Edits to a minibinder against a DUF2442 domain-containing protein

The target, a DUF2442 domain-containing protein from Pirellulaceae (possibly one domain of it): MILHILNAELAGPTSLSVRFSDGCDATVDLLPLLSGPMFEPLLNPTVFAQFTLDPVCKTICWPNGADLAPEAIRSLVPTGQEIGG

The starting design, a 93-residue minibinder: QNYSNSNIMVKIRLPSGYVVNIWFFRSMPPPKLYIAAASKDGKEALVIAPVKSLDDFDTEKAVKAIKEEGLDKAIEAFKKAFEEAKEIEKKLQ

The predicted pose of the binder on its target:
Amino acid sequence: MILHILNAELAGPTSLSVRFSDGCDATVDLLPLLSGPMFEPLLNPTVFAQFTLDPVCKTICWPNGADLAPEAIRSLVPTGQEIGG
Amino acid sequence: QNYSNSNIMVKIRLPSGYVVNIWFFRSMPPPKLYIAAASKDGKEALVIAPVKSLDDFDTEKAVKAIKEEGLDKAIEAFKKAFEEAKEIEKKLQ
């Protein structure tokens, strides 16, 4: 089953509280993913906070065009530390 | 090694309304490739491959295949490339 992000809230300067379509709720630090020309601008917390949920791709995206695979975000959730799951 | 962890994304918006995303997350252990396609009418596909380098997957060829051969054929080619990368990774253990 293909994973989608259903909801996301700002939880820290590089962290989001995310609800996944598999029922997992987790707070995830996205810092490990924020490298390279497209993602490095997101290291600025003001830019990071401007995320939205793309209704077609059903994942987190930012005004500069960056987005993230929901499965990549999900892989950062520690096993056994899921919230709401 | 540190700046070699640059992550790459390519987004392709097709005239048909499909959006195709290719993500290379080099910063993850192990590095991973994600290829997703989605349409506004709910059609979608996903391939995930743990790859060691960009040389295991030709992103330019993948983009060309999507544009020239269509999404369904490109997704099958991505899945084949994924199985080949998985076998290479298995041998490098």

The site on the target combined a hydrophobic patch (Leu33, Met38, Phe39, Leu68, Ala69 and Ala72) with polar features, including the backbone from Pro32 to Ser35 and the acidic Asp67. It extended to Val56 and Cys57, and to Ile2 and His4 near the target's N terminus. The binder met this surface with four strands and nearby loops.

Every structure and every effect on binding described here was predicted by computation, and none was measured. Each mutant was made from, and compared with, the best design up to that point, called the parent sequence.

1. Trp23Phe changed a residue in the binder's second strand that hydrogen-bonded to the backbone and side chain of target Asp67 and lay against Asp67, Leu68 and Ala69. Per the model, the edit probably impaired recognition of the target severely, and it was dropped. The mutant could not be placed on the target with confidence. Phenylalanine is smaller than tryptophan and lacks the ring NH, so it may have given up both packing and hydrogen bonding.

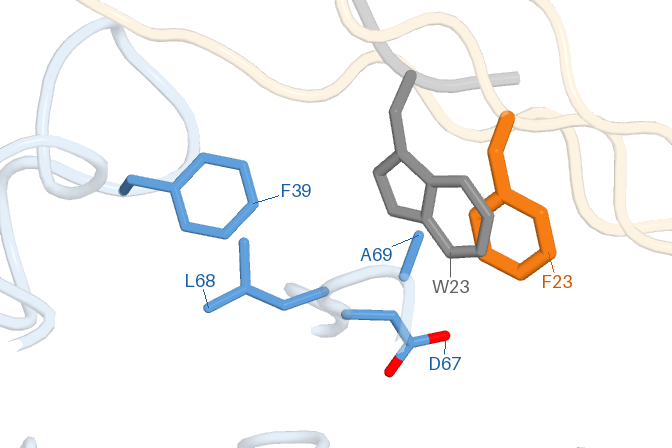
Trp23Phe, with the old side chain in gray, the new one in orange, and target Phe39, Asp67, Leu68 and Ala69 in blue. Dashes in these pictures mark polar contacts in a single prediction; the text follows the consensus of the predictions, so the two can differ.

2. Asn7His altered a binder loop residue that hydrogen-bonded to target Ser35 and the Leu33 backbone and rested against Phe39. With this edit, affinity for the target was predicted to decrease sharply, so Asn7 stayed. No reliable complex emerged. Histidine can also form hydrogen bonds, but its bulkier ring probably could not reproduce the geometry of the small amide.

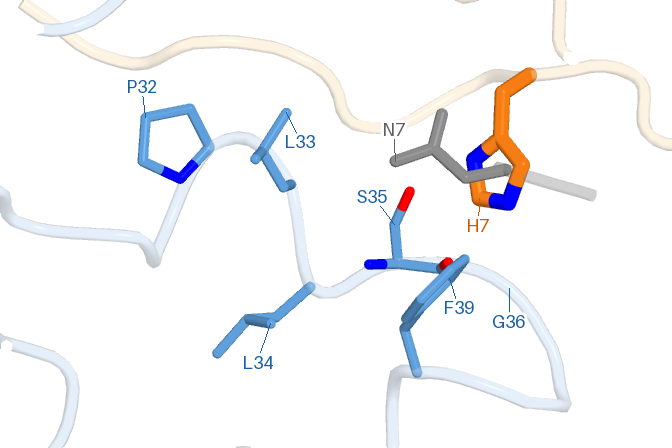
Asn7His, overlaid on the parent's pose, with target Pro32 through Gly36 and Phe39.

3. Lys40Glu reversed the charge of a binder loop residue that only grazed target Val56. Set against the parent sequence, the mutant was predicted to bind tighter, and the edit was carried forward. Glu40 had no persistent target partner at this stage, and binder Ala38 lost its contact with Val56. A change in longer-range electrostatics may have helped, but the contacts did not explain the gain.

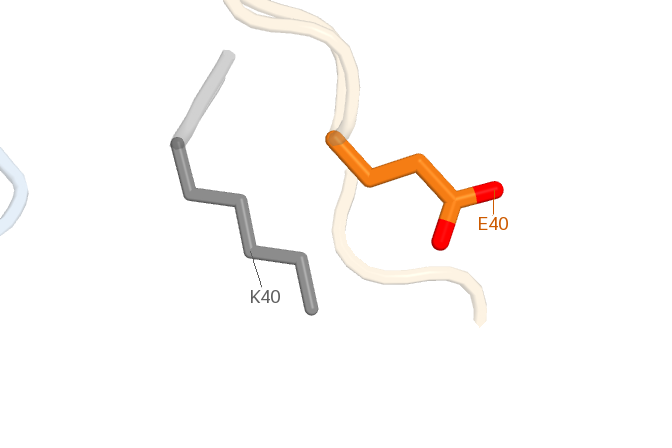
Lys40Glu, with the parent overlaid on the mutant's pose and no target residue near enough to draw.

4. Thr59Val + Lys61Glu changed two residues in the binder's first helix, neither in regular contact with the target. Our model estimated that the pair greatly diminished binding, and both edits were discarded. The new residues also stayed clear of the target, while binder Ala38 regained its contact with target Val56. Nothing in these contacts accounted for the loss, and neither edit could be singled out.

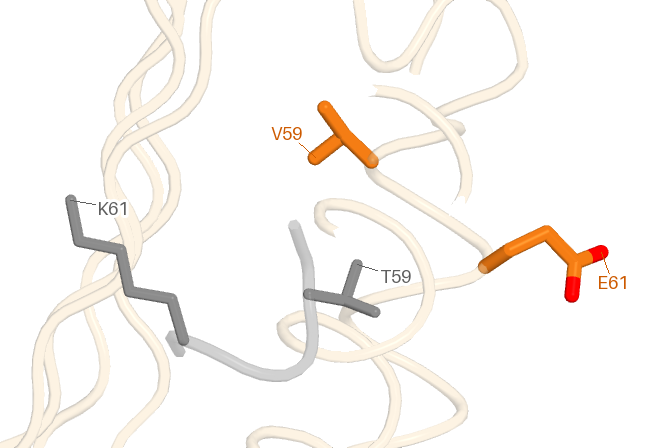
Thr59Val + Lys61Glu, with the parent overlaid on the mutant's pose and no target residue near enough to draw.

5. Ser27Asn + Ser53Asn enlarged two binder loop residues. Ser27 hydrogen-bonded to the backbone of target Pro32, whereas Ser53 had no lasting target contact. Carrying both edits, the binder was predicted to bind far worse than the parent sequence, which was retained. Asn27 kept the hydrogen bond and added packing against Pro32, Asn53 found no partner, and binder Ala38 again met target Val56. The contacts left the result unexplained, a reminder that touching more of the target need not improve a design.

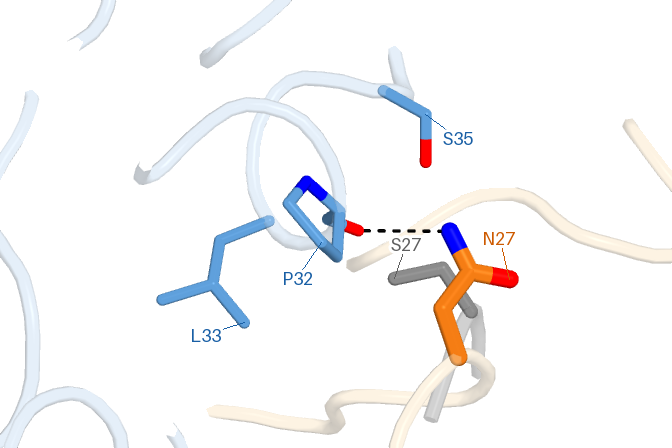
Ser27Asn with target Pro32, Leu33 and Ser35.

6. Met9Lys put a charge in the binder's first strand, where methionine lay against target Phe39, Ala66 and Asp67. If this edit were made, the model indicated, binding would probably be badly compromised, so Met9 was kept. The mutant had no well-defined position on the target. Although Asp67 was nearby, the likely cost was trading a nonpolar side chain beside Phe39 for a charged group that prefers water.

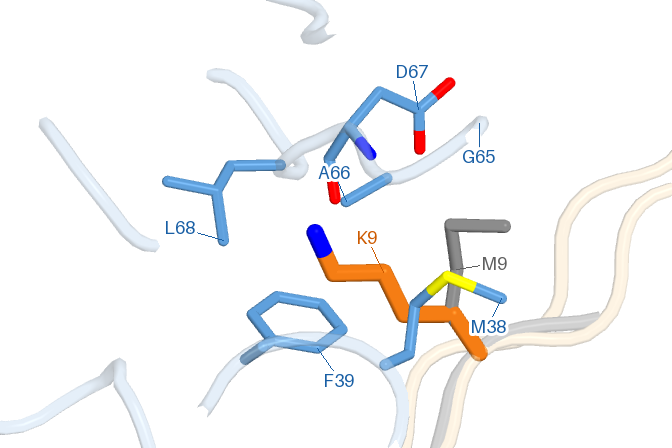
Met9Lys, overlaid on the parent's pose, with target Met38, Phe39, Ala66 and Asp67.

7. Ser27Ile replaced the binder serine that hydrogen-bonded to the backbone of target Pro32, this time as a lone edit. Per the model, it probably impaired recognition of the target greatly, and it was set aside. No trustworthy arrangement of the two chains was found. Isoleucine has no hydroxyl and branches close to the backbone, so lost bonding or crowding could have been responsible. A need for a small residue would also fit the Asn27 mutant, although that one carried a second edit.

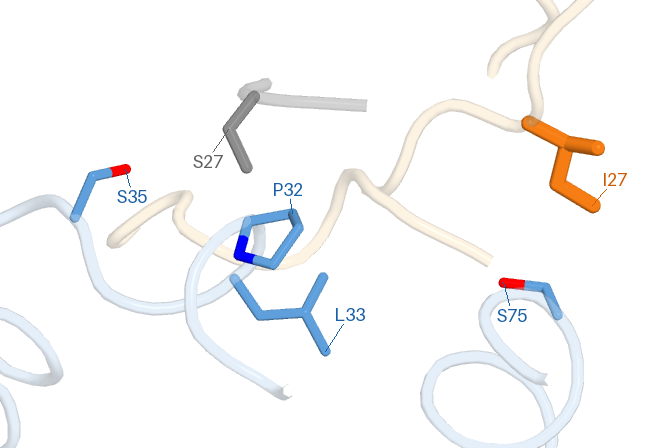
Ser27Ile, overlaid on the parent's pose, with target Pro32, Leu33, Ser35 and Ser75.

8. Leu46Trp + Leu92Met changed a leucine in the binder's fourth strand that sat against target Ile2 and Glu71, and another in its second helix that lay outside the interface. With these edits, affinity was expected to fall steeply, and neither was kept. Neither new residue held a contact with the target. Tryptophan may have been too large for the space Leu46 had filled, though a contribution from Leu92Met could not be excluded.

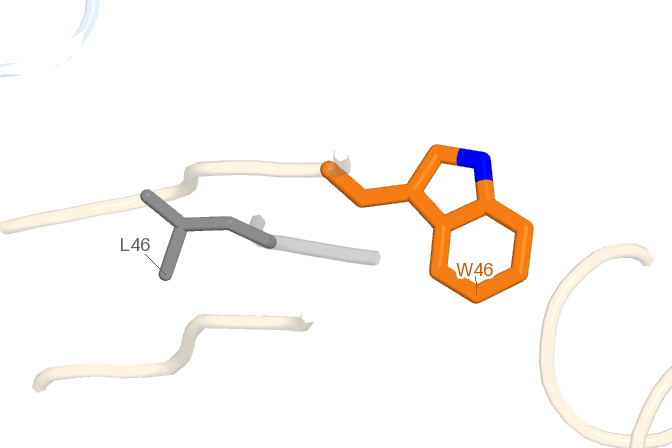
Leu46Trp, with the parent overlaid on the mutant's pose and no target residue near enough to draw.

9. Phe25Met + Glu44Ile involved separate parts of the interface. Binder Phe25 nestled among target Leu33, Phe39, Leu68 and Ala72, while binder Glu44 touched target Ile2 and hydrogen-bonded to His4. Compared with the parent sequence, the mutant was predicted to bind much more weakly, and it was rejected. Its placement on the target was uncertain. Flexible methionine may have filled the hydrophobic patch less well than a flat ring, and isoleucine had no polar group for His4, but this mutant could not separate the two effects.

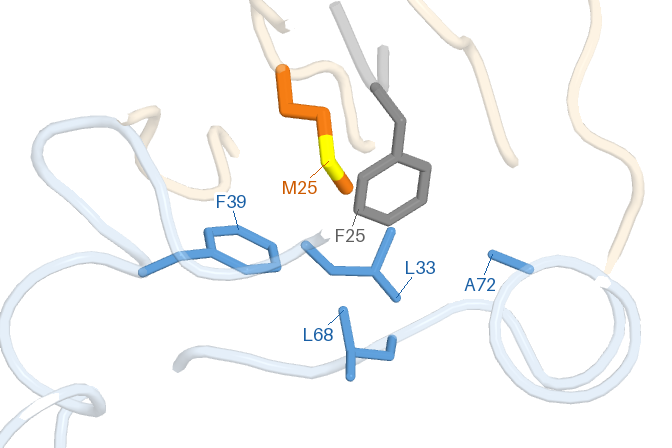
Phe25Met, overlaid on the parent's pose, with target Leu33, Phe39, Leu68 and Ala72.

10. Glu44Val changed only the binder glutamate that contacted target Ile2 and His4. Our model estimated that it diminished binding by a wide margin, so Glu44 remained. Again there was no dependable complex to inspect. Valine, like isoleucine, is branched and nonpolar, which suggested that this position needed the reach and hydrogen bonding of glutamate. The result also meant that the previous loss could not be pinned on Phe25Met.

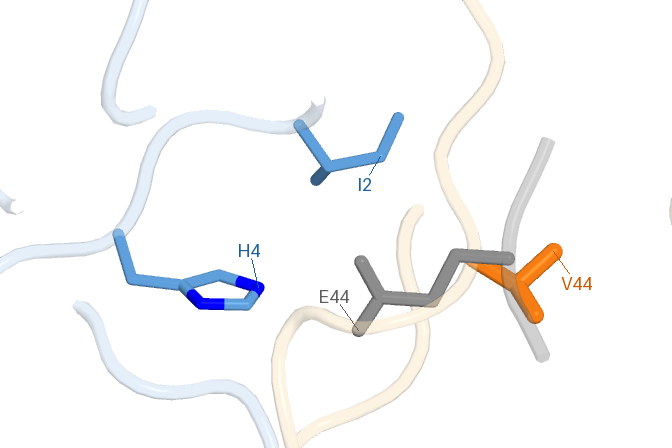
Glu44Val, overlaid on the parent's pose, with target Ile2 and His4.

11. Met9Tyr + Lys11His placed two rings on the binder's first strand. Met9 had touched target Phe39, Ala66 and Asp67, and Lys11 had formed a salt bridge with Asp67. Carrying the pair, the binder was expected to bind far worse than the parent sequence, and the pair was dropped. The model settled on no clear binding mode. Tyrosine may have been too bulky, and histidine, shorter than lysine and mostly neutral, would be a poor salt-bridge partner. Either or both could have mattered.

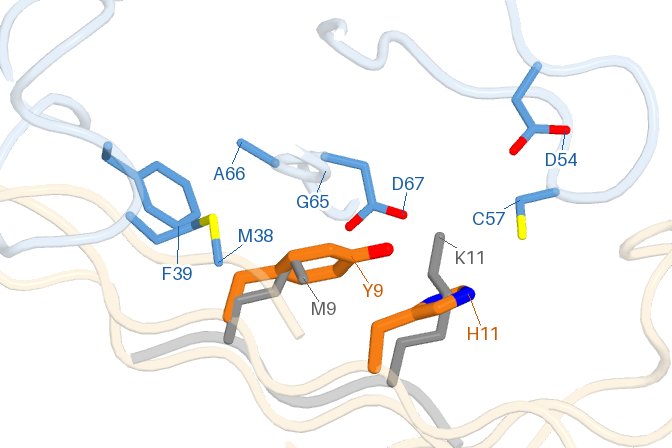
Met9Tyr + Lys11His, overlaid on the parent's pose, with target Met38, Phe39, Asp54, Cys57 and Gly65 through Asp67.

12. Asn7Tyr introduced a large aromatic residue where the binder's asparagine hydrogen-bonded to target Ser35 and the Leu33 backbone. Were this edit made, binding would probably be seriously compromised, according to the model, so the parent sequence stood. The mutant could not be positioned reliably. As with histidine, a ring was probably a poor match for close hydrogen bonding along the target's backbone.

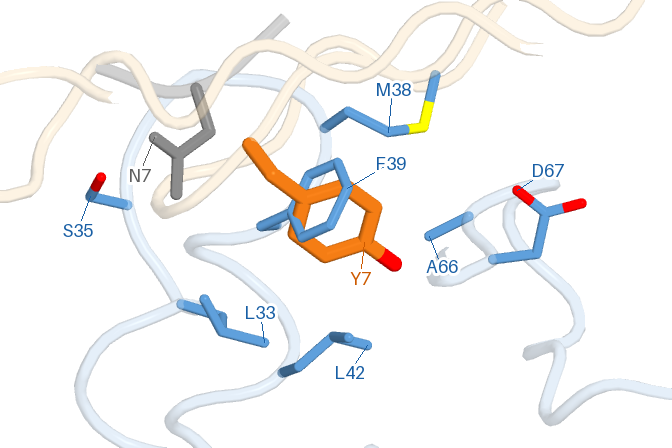
Asn7Tyr, overlaid on the parent's pose, with target Leu33, Ser35, Met38, Phe39 and Leu42.

13. Asn7Thr offered a small polar side chain in place of the same binder asparagine, the partner of target Leu33 and Ser35. Per the model, it probably impaired recognition severely, and it was not retained. No convincing complex was obtained. Bulk alone therefore seemed insufficient to explain this position, and the particular reach and geometry of the asparagine amide probably mattered.

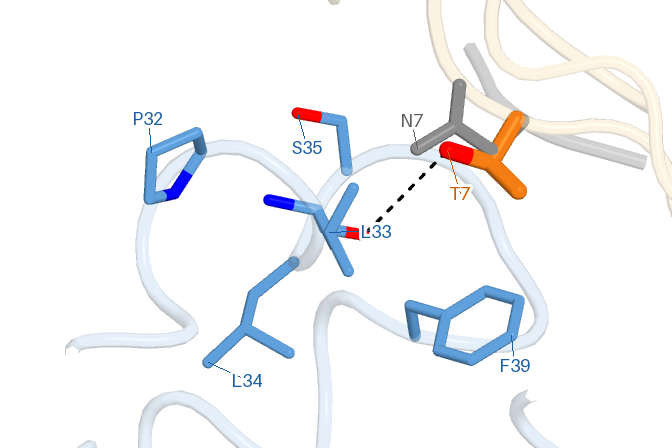
Asn7Thr with target Pro32, Leu33, Leu34, Ser35 and Phe39.

14. Asn7Leu + Phe25Tyr replaced the binder amide that bonded to target Leu33 and Ser35, and added a hydroxyl to the binder ring lying among target Leu33, Phe39, Leu68 and Ala72. With both in place, computed affinity decreased greatly, and both were discarded. The bound arrangement was unresolved. Leucine is close to asparagine in shape but has no polar group, so the loss fitted the other position 7 mutants. The effect of Phe25Tyr alone remained unknown.

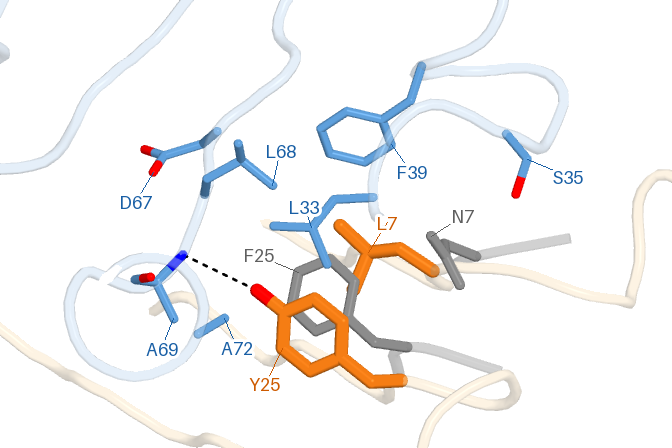
Asn7Leu + Phe25Tyr with target Leu33, Ser35, Phe39, Leu68 and Ala72.

15. Lys11Asn shortened and neutralized the binder residue that formed a salt bridge with target Asp67. Relative to the parent sequence, the mutant was predicted to bind more weakly, so Lys11 stayed. Asn11 only brushed target Gly65 and Asp67. Losing the salt bridge was the likely cause, since lysine supplied both the length and the charge to engage the carboxylate.

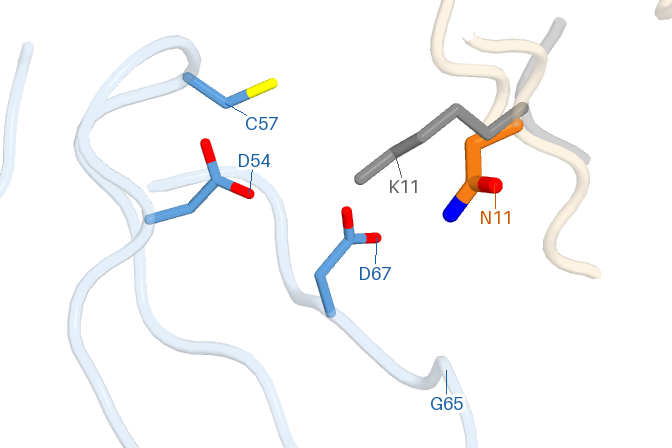
Lys11Asn with target Asp54, Cys57, Gly65 and Asp67.

16. Ala36Arg lengthened a residue in the binder's third strand that had made no sustained contact with the target. Our model estimated that the edit boosted binding, and it joined Lys40Glu in the parent sequence. Arg36 hydrogen-bonded to the backbone of target Cys57, and binder Asn21 gained a hydrogen bond to target Asp67. Arginine probably spanned a gap that alanine could not, bringing a hydrogen-bond donor to the target's backbone.

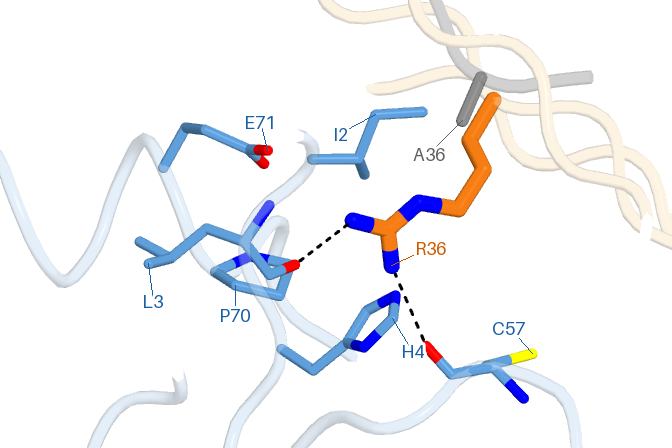
Ala36Arg with target Ile2, Leu3, His4, Cys57, Pro70 and Glu71.

17. Met9Arg replaced the binder methionine that now lay against target Met38, Phe39, Ala66 and Asp67. Carrying it, the binder was predicted to bind worse than the parent sequence, and Met9 was kept. Arg9 still touched Met38 and formed a salt bridge with Asp67, but no longer met Phe39 or Ala66. Elsewhere, binder Asn7 lost a hydrogen bond to target Ser35, binder Arg13 its salt bridge with target Asp54, and binder Val19 its packing against target Val56. The new charge pair apparently did not repay these losses. Together with the lysine mutant, this suggested that a nonpolar side chain suited the position better.

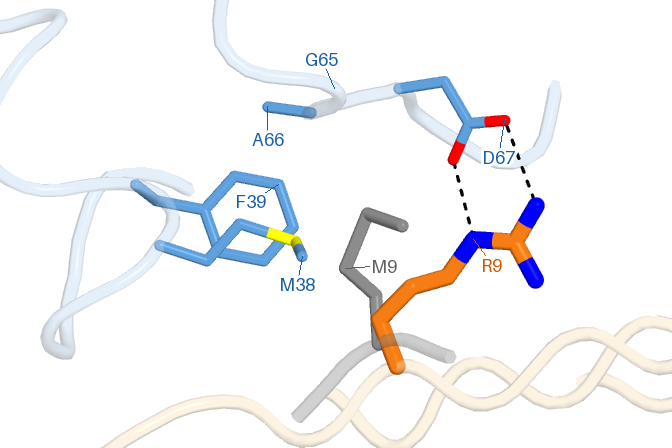
Met9Arg with target Met38, Phe39, Gly65, Ala66 and Asp67.

18. Asn5Thr changed a binder loop residue whose backbone hydrogen-bonded to target Ser35. If this edit were made, predicted binding would be essentially untouched, and the parent sequence stayed as it was. Thr5 kept the same bond, and binder Met28 gained a contact with target Ala72. Because the bond came from the main chain, the identity of the side chain probably mattered little.

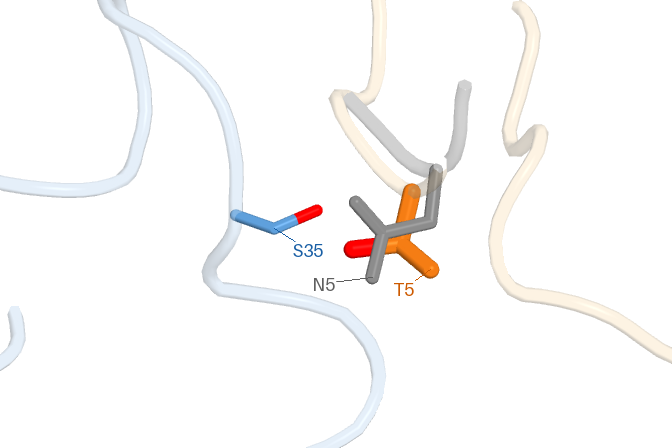
Asn5Thr with target Ser35.

19. Pro50Thr + Ala85Leu changed residues in the binder's fourth strand and second helix, neither of which had a stable target contact. Per the model, the pair probably enhanced recognition of the target, and both edits were carried forward. The new residues remained outside the interface, although binder Met28 gained packing against target Ala72. That contact had also appeared with Asn5Thr without benefit, so it was a weak explanation. Threonine generally suits a strand better than proline, and leucine might have improved packing within the binder, but neither edit was tested alone.

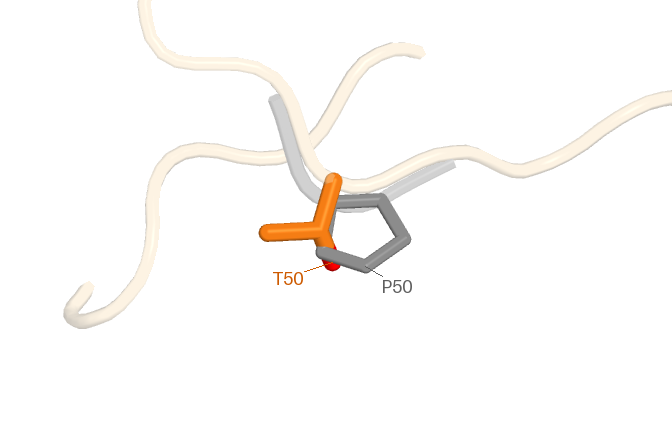
Pro50Thr, with no target residue near enough to draw.

The best design carried Ala36Arg + Lys40Glu + Pro50Thr + Ala85Leu: QNYSNSNIMVKIRLPSGYVVNIWFFRSMPPPKLYIRAASEDGKEALVIATVKSLDDFDTEKAVKAIKEEGLDKAIEAFKKAFEELKEIEKKLQ

It was predicted to bind far better than the starting design, and its interface was modelled with confidence. In this complex, binder Arg36 hydrogen-bonded to the backbone of target Val56 and lay against Cys57, while binder Glu40 rested on Val56.

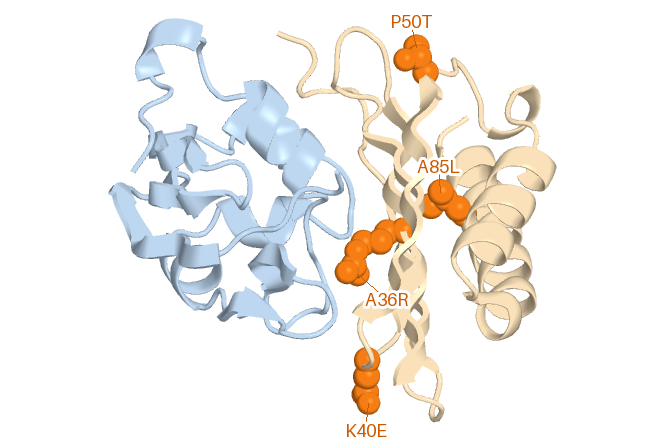
The whole final complex, with the target in pale blue, the binder in pale orange, and side chains that differ from the start as orange spheres.

The predictions favored a binder that covered the target's hydrophobic patch with nonpolar side chains and gave the nearby polar groups well-matched partners. Single edits supported a flexible, nonpolar Met9 against target Met38 and Phe39, and a large, hydrogen-bonding Trp23 over target Asp67 to Ala69. They also supported the amide of Asn7 at target Leu33 and Ser35, a small polar Ser27 at target Pro32, a long positive Lys11 at target Asp67, and Glu44 at target His4. A long donor, Arg36, extended the interface to the target's backbone at Val56 and Cys57. Binder Phe25 and Leu46 supplied further packing, though they were changed only alongside other edits.

The predictions disfavored replacing binder Asn7, putting a positive charge at position 9, shrinking Trp23 or Lys11, and placing branched nonpolar residues at positions 27 or 44. Position 5, which bonded through its backbone, tolerated threonine. Positions away from the target could not be assumed neutral, since edits there moved predicted binding in both directions.